# A nanobody against a BolA/IbaG family protein

The target was a BolA/IbaG family iron-sulfur metabolism protein from Sphingomonadales: MTVAQEMETLLKGAFAPSKLEIINDSAKHSGHSGDDGSGESHFTIVIESEHFSGVSRLNRQRKINGALGDIPGQRVHALAIKASAPDE

The starting binder was a 122-residue nanobody: EVQLVESGGGVVQPGGSLRLSCAASGFTIRTYVLYWYRQAAGIERELIASINDKGETHYVDSVKGRFTISRDNSENTMYLQMNSLRAEDTGLYYCASRDLSVDGPERPRRYWGQGTLVTVSS

Co-folded model of the target and the binder:
């Protein structure tokens, strides 16, 4: 199971998102600081869920990082999060 | 003391059924996301099913349609109904939990059980 597949499963379980895209940005950072050569170092998560309705941007990031456990900062060097609620 | 205890594992023939239970103590499960993982010999633990605090479920493809996760907040217990069991379902089954509520900790700890063994063999 790739890191992207693992993140997808965790986020689907926690938030039942209406939209989820996990974009591997690692190739854009090949040979730069934080590149471990794995091809799984940099990701962008685009996620839409009713669980984020009425939730601040900071708390959305906290919820997402919580669901991902040790993956941010341990297995993934950089993670960009674009979290929205439906009808935003 | 926080504790998760799995039960219901055993030996069963292919095509058979088992129901696993995960009883929680030291916390109430109502605001938690609950998980079932399994671990076959020589393989890392695999998340197979989850149920969040709103009762929304997710399954990996290998178990979808055969396994059903459920929760009973009044009994502080989660369940995994496993039908149409296959040899490849053999492994140690773990429950796990995380509090992702708005009132929960900023970095919620994942609690784990000790596991219950499921053996599917003819």
């Amino acid at each position: 199971m790739t890191v992207a597949q693992e993140m997808e499963t965790l986020l689907k379980g926690a938030f039942a998102p209406s939209k989820l895209e996990i974009i591997n940005d690692s190739a854009k950072h090949s040979g730069h600081s934080g590149d471990d050569g794995s091809g799984e170092s940099h990701f962008t998560i685009v996620i839409e869920s009713e669980h984020f309705s009425g939730v601040s941007r900071l708390n959305r990031q906290r919820k997402i990082n919580g669901a991902l456990g040790d993956i941010p900062g341990q297995r993934v060097h950089a993670l960009a999060i674009k979290a929205s609620a439906p009808d935003e | 003391e926080v504790q998760l205890v799995e039960s219901g594992g055993g030996v069963v023939q292919p095509g058979g059924s088992l129901r696993l239970s995960c009883a929680a103590s030291g916390f109430t499960i109502r605001t938690y996301v609950l998980y079932w993982y399994r671990q076959a010999a020589g393989i890392e633990r695999e998340l197979i099913a989850s149920i969040n605090d709103k009762g929304e479920t997710h399954y990996v493809d290998s178990v979808k349609g055969r396994f059903t996760i459920s929760r009973d907040n009044s009994e502080n217990t989660m369940y995994l109904q496993m039908n149409s069991l296959r040899a490849e379902d053999t492994g140690l089954y773990y429950c796990a939990s995380r509090d992702l509520s708005v009132d929960g900790p900023e970095r919620p700890r994942r609690y784990w059980g000790q596991g219950t063994l499921v053996t599917v063999s003819s």

## The site

The nanobody lay across a mostly helical surface. CDR2 met target T9, K12, A14, A16 and H51, while V33 in CDR1 touched target A14 and framework L47 rested on target T9 and L10. CDR3 followed the target helix bearing R62, K63, G66 and A67.

Numbering runs sequentially along each chain and follows no antibody scheme. All structures and outcomes here were computed, and none was measured. Each trial began from the best design so far, called the baseline.

## The loops facing G66 and H51

Trial 1 combined R to T at position 98 with D to N at position 103, both in CDR3. R98 had hydrogen-bonded to the backbone of target G66, while D103 had no steady contact. The pair produced tighter predicted binding and became the baseline.

T98 made no lasting contact, and N103 lay against target N59. Binder H58, L100 and R110 picked up target G13, F15 and the A67 backbone, respectively, while binder E106 lost its salt bridge to target R62. Removing the long arginine may have let the loop settle differently, but this trial could not separate the two changes.

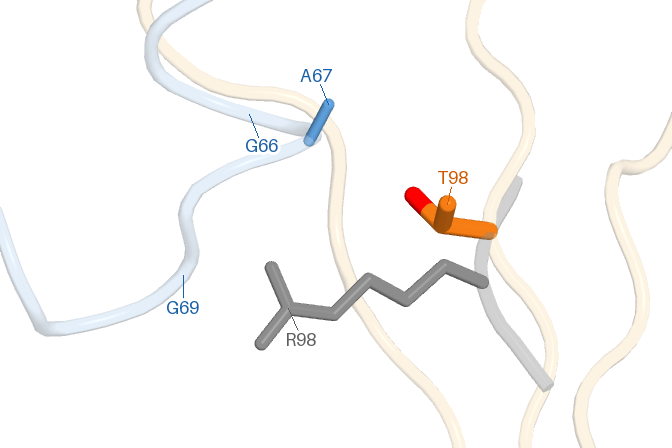
R to T at position 98, with the old side chain in gray, the new one in orange, and target G66, A67 and G69 in blue. These views use one predicted model apiece and draw its polar contacts as dashes; some don't hold up in repeat predictions, and the text doesn't count them.

Trial 2 changed D to E at position 53 in CDR2, where the aspartate had only grazed target H51. This improved the modelled grip and was carried forward. E53 hydrogen-bonded to H51, probably because an extra methylene brought the same carboxylate within easier reach of the ring.

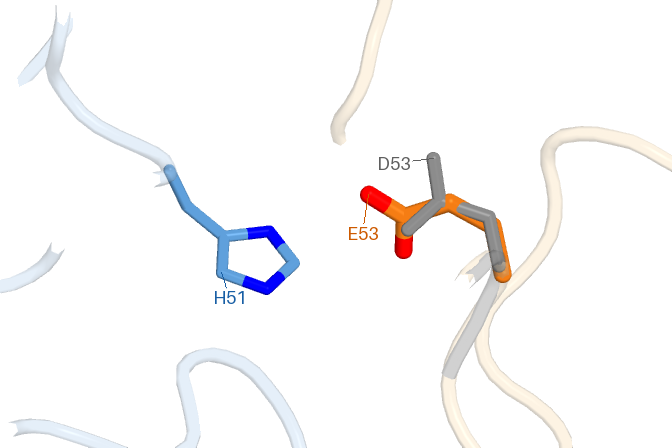
D to E at position 53, beside target H51.

## CDR3 along N59 and K63

Trial 3 paired N to H at position 103 with P to T at position 108. In the baseline, N103 touched target N59 and hydrogen-bonded to target K63, and P108 rested on target G66. The pair was predicted to roughly match the baseline and was not kept. H103 hydrogen-bonded to N59 and T108 still covered G66, suggesting an exchange of comparable contacts.

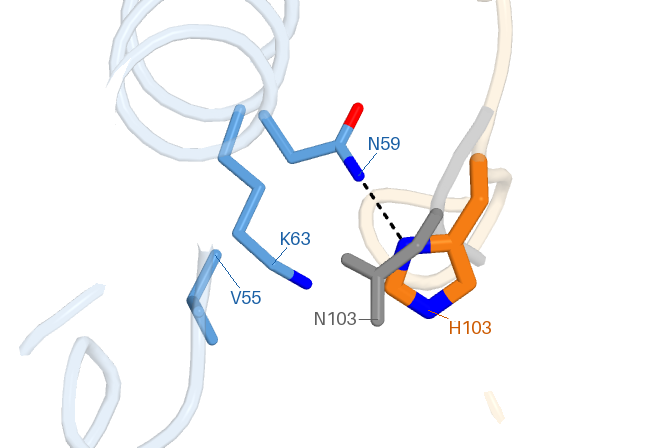
N to H at position 103, with target V55, N59 and K63.

Trial 4 changed V to L at position 33, which touched target A14, and N to D at position 103, which met target N59 and K63. Predicted affinity held about steady, and the baseline stayed. L33 still touched A14, while D103 lay against N59 and formed a salt bridge with K63. Either an amide or a carboxylate seemed an acceptable partner for that lysine.

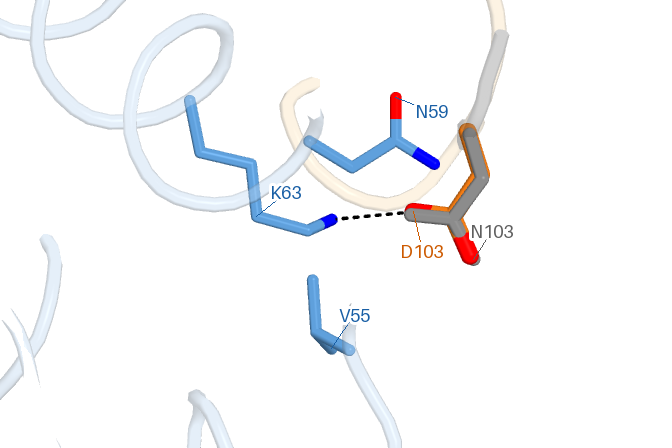
N to D at position 103, with target V55, N59 and K63.

Trial 5 changed V to T at position 102, where valine had brushed target K63. With threonine in place, the modelled target was engaged about as well as before, and the change was set aside. T102 hydrogen-bonded to K63 and binder E106 touched target R62, but binder N103 lost target N59 and K63, and the G104 backbone lost its bond to N59. The gains and losses apparently cancelled.

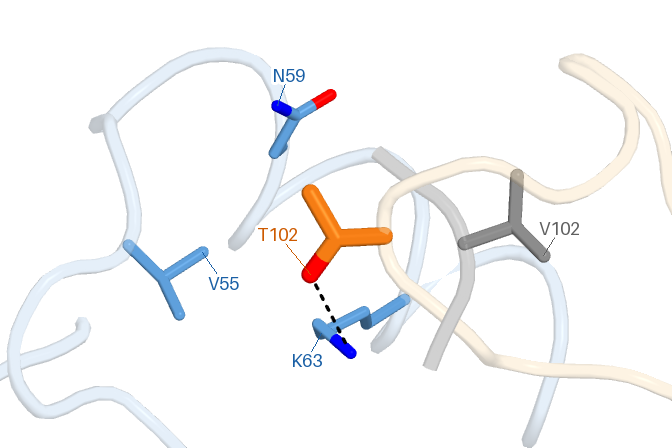
V to T at position 102, with target V55, N59 and K63.

## From A14 across to K63 and G66

Trial 6 changed N to D at position 52 in CDR2, where asparagine had hydrogen-bonded to the backbone of target A14. Predicted binding was far looser, so N52 stayed. The complex could not be modelled reliably, leaving no new contacts to inspect. One plausible explanation is that an amide can donate a hydrogen bond to a backbone carbonyl, whereas a carboxylate cannot. The change also put another negative charge near binder E53 and E56.

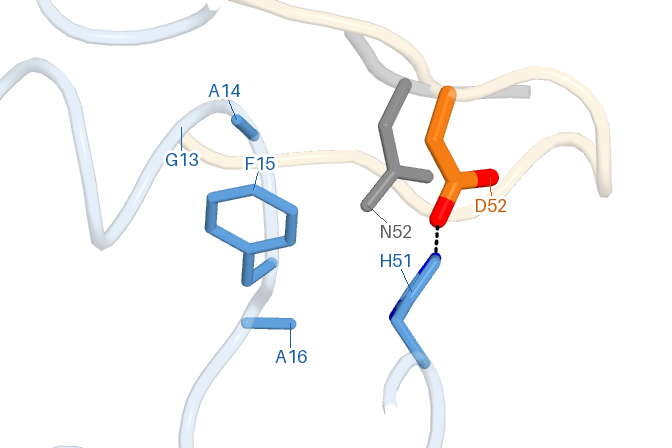
N to D at position 52, with target G13, A14, F15, A16 and H51.

Trial 7 changed S to T at position 50, a CDR2 residue at the edge of contact with target G13. The computed grip was essentially unchanged, and serine was retained. T50 sat against G13, and binder E106 regained its salt bridge to target R62. Binder N103 and G104 lost the same contacts as in trial 5, so this looked like another even trade.

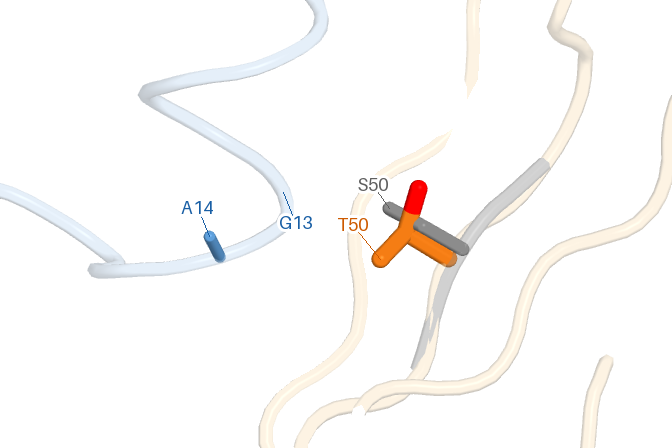
S to T at position 50, beside target G13 and A14.

Trial 8 changed S to W at position 101 in CDR3, whose backbone had hydrogen-bonded to target K63. The variant underperformed the baseline in the prediction and was dropped. W101 lay against target H51 and K63, but its backbone bond was gone, along with those same N103 and G104 contacts. Since the latter losses had been tolerated before, the missing bond at 101 or the bulk of the indole was the likelier cause.

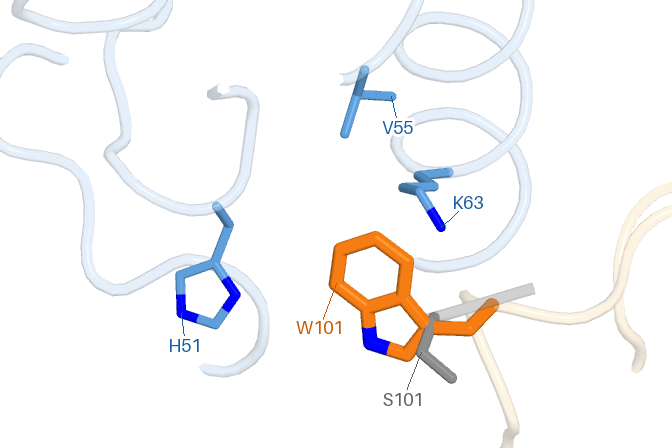
S to W at position 101, with target H51, V55 and K63.

Trial 9 changed T to I at position 98, where threonine had no persistent target contact. Introducing isoleucine raised the predicted affinity and set a new baseline.

I98 rested on target G66, binder R110 gained a bond to the G66 backbone, and binder S50 met target G13. Meanwhile, binder H58 left G13 and P108 left G66. Glycine leaves a helix surface exposed, and a medium-sized hydrophobic side chain may have suited that spot, although the surrounding adjustments could also have contributed.

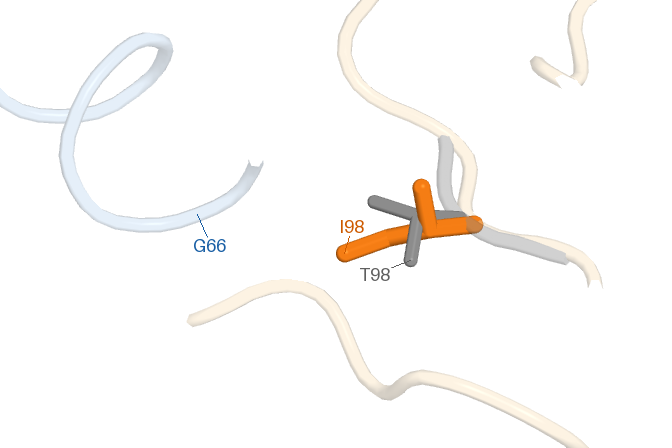
T to I at position 98, beside target G66.

Trial 10 made the V to L change at position 33 alone, at the CDR1 contact with target A14. The target was predicted to be engaged about equally well, so valine stayed. L33 kept A14, and binder H58 replaced S50 against target G13. Binder I98 lost its G66 contact without evident cost, a caution against crediting trial 9 to that contact alone.

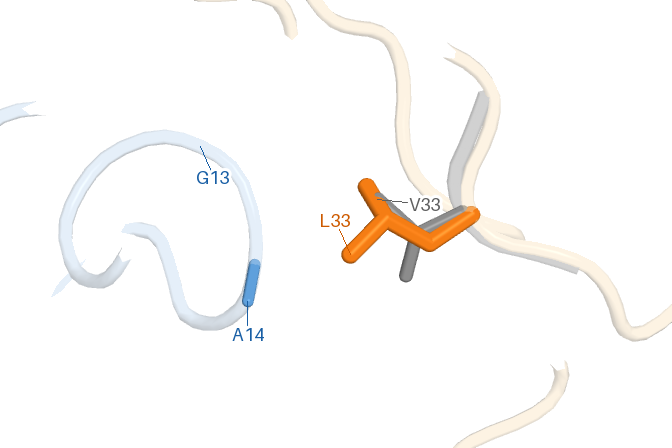
V to L at position 33, beside target G13 and A14.

Trial 11 changed S to K at position 101, where the serine backbone bonded to target K63. This produced looser predicted binding and was not kept. K101 only skimmed K63, and binder N103 also lost its hydrogen bond to that residue. Repulsion between the lysines may have contributed, but neutral tryptophan had lost the backbone bond too. The shared explanation was probably that a small residue let the backbone approach K63.

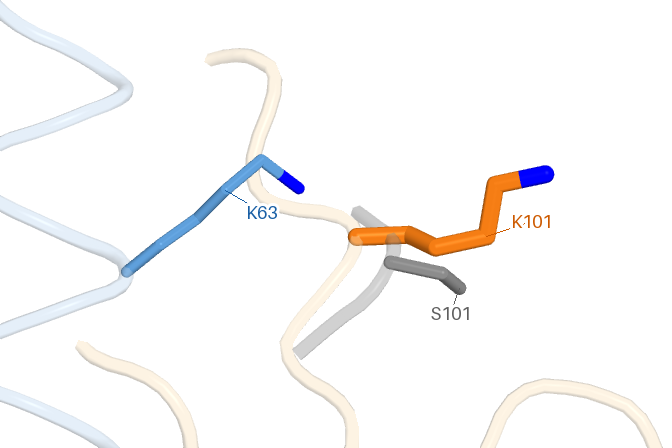
S to K at position 101, beside target K63.

## The H51 patch and the far end of CDR3

Trial 12 changed E to D at position 56 in CDR2. The glutamate had lain against target A16 and hydrogen-bonded to target H51. Shortening it greatly loosened the modelled grip, and the baseline stood.

D56 kept A16 but lost H51, presumably for lack of reach. Binder N52 and R110 also lost their bonds to the backbones of target A14 and G66, respectively. A new backbone bond from binder V102 to target K63 did not compensate.

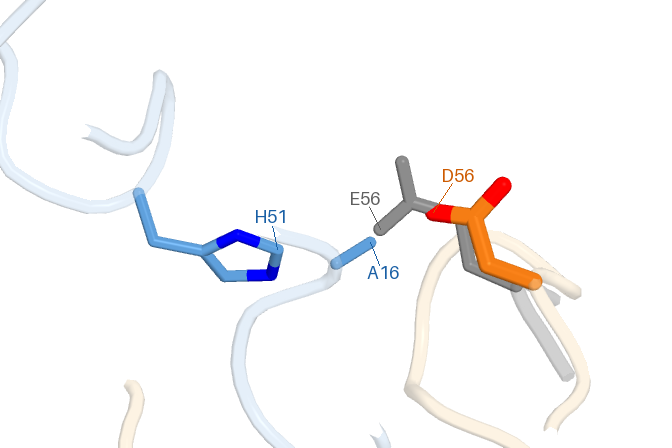
E to D at position 56, with target A16 and H51.

Trial 13 combined E to D at position 53 with E to D at position 56. Both glutamates had bonded to target H51, and E56 also touched target A16. The pair fell far below the baseline in the prediction and was discarded. D53 still bonded to H51, while the other contacts shifted as in trial 12. Aspartate could therefore reach the histidine from position 53, but that bond apparently could not stand in for the one from position 56.

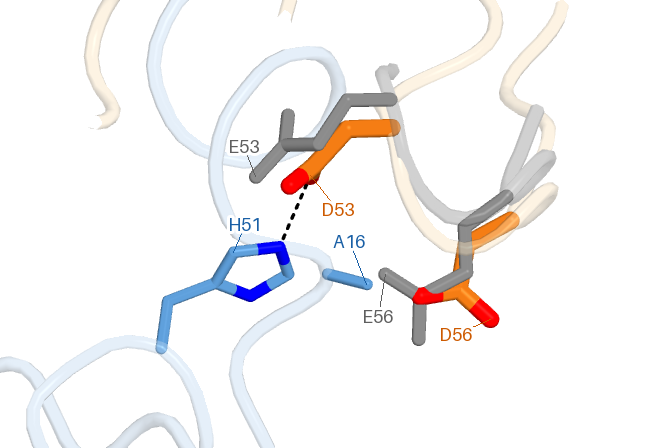
E to D at positions 53 and 56, with target A16 and H51.

Trial 14 changed G to Q at position 104 in CDR3, whose backbone had hydrogen-bonded to target N59 and R62. Expected affinity stayed about the same, and glycine was retained. Q104 made only glancing contact with those residues, while binder P108 returned to target G66. Either the bonds contributed little or the regained packing offset them.

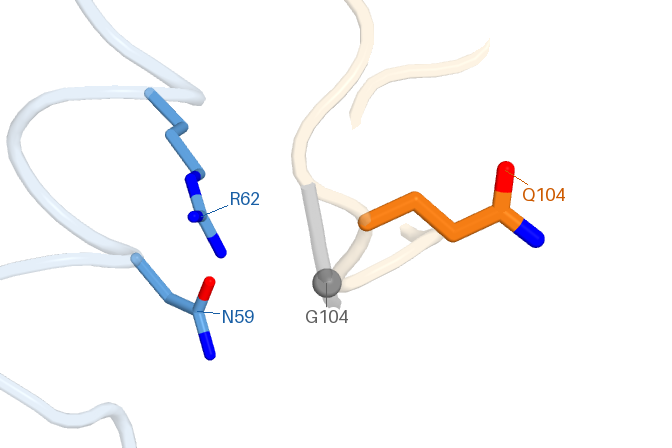
G to Q at position 104, with target N59 and R62.

Trial 15 changed R to Y at position 110 in CDR3, where arginine had bonded to the backbones of target G66 and A67. With tyrosine in place, computed engagement was about equal, and the baseline stayed. Y110 kept the A67 bond and lay against target A67 and G69, while binder Y35 gained packing and a hydrogen bond at target L10. These contacts may have made up for the lost G66 bond.

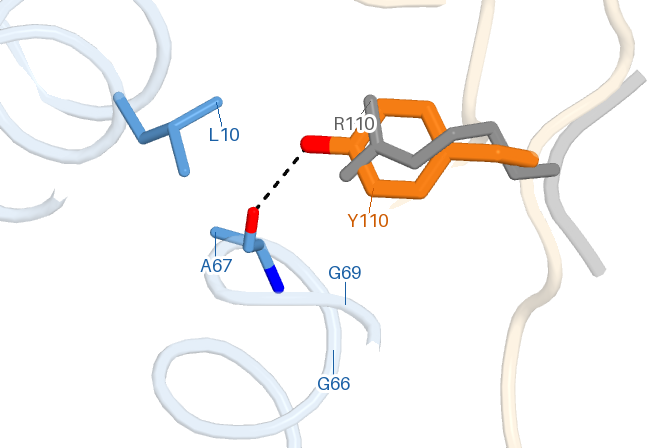
R to Y at position 110, with target L10, G66, A67 and G69.

Trial 16 changed E to N at position 56, again replacing the glutamate that met target A16 and H51. Predicted binding was far looser, and the change was rejected. N56 kept A16 and lost H51, and the binder V102 backbone again bonded to target K63. This time binder N52 and R110 kept their bonds, pointing to the shorter side chain and its missing H51 bond as the common problem.

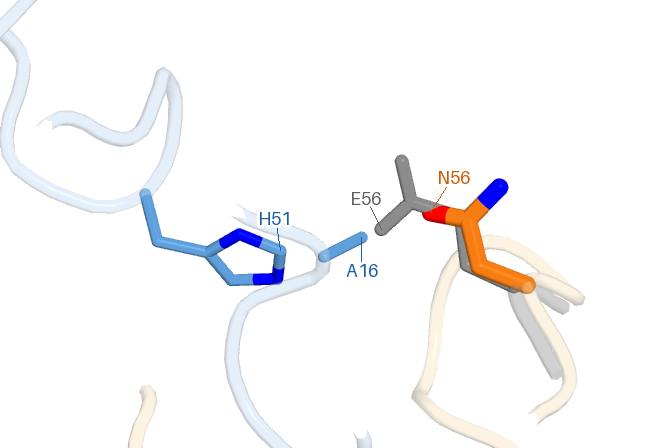
E to N at position 56, with target A16 and H51.

## The whole interface

The best design came from trial 9 and carried D to E at position 53, R to I at position 98 and D to N at position 103. Its interface was modelled with confidence, and it was predicted to bind far better than the starting nanobody.

Its sequence was: EVQLVESGGGVVQPGGSLRLSCAASGFTIRTYVLYWYRQAAGIERELIASINEKGETHYVDSVKGRFTISRDNSENTMYLQMNSLRAEDTGLYYCASIDLSVNGPERPRRYWGQGTLVTVSS

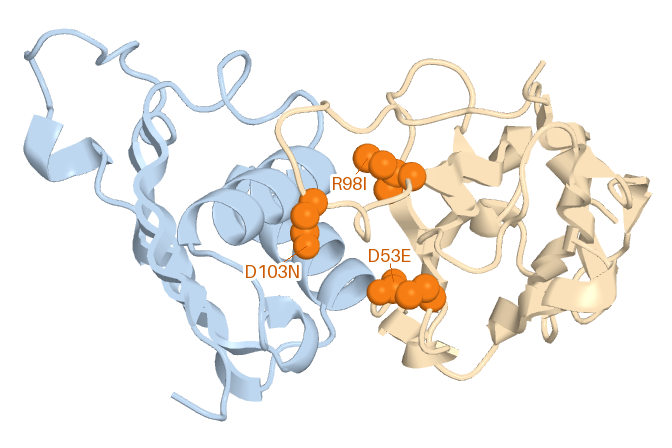
The final complex, with the target in pale blue, the binder in pale orange, and side chains that differ from the start as orange spheres.

The predictions favored a precise polar fit between CDR2 and target A14, A16 and H51. That meant asparagine at binder position 52 to bond to the A14 backbone, glutamate at 56 to reach H51, and preferably glutamate at 53 as well. Along the target helix from K63 to A67, they favored a small serine at binder position 101 and a hydrophobic isoleucine at 98. Binder L47 and L100 supplied further nonpolar contacts, though neither was varied.

Binder positions 33, 50, 102, 103, 104, 108 and 110 accepted alternatives with little predicted effect, often by trading one contact for another. The changes to avoid were aspartate at 52, a shorter side chain at 56 whether charged or neutral, and a large residue such as tryptophan or lysine at 101.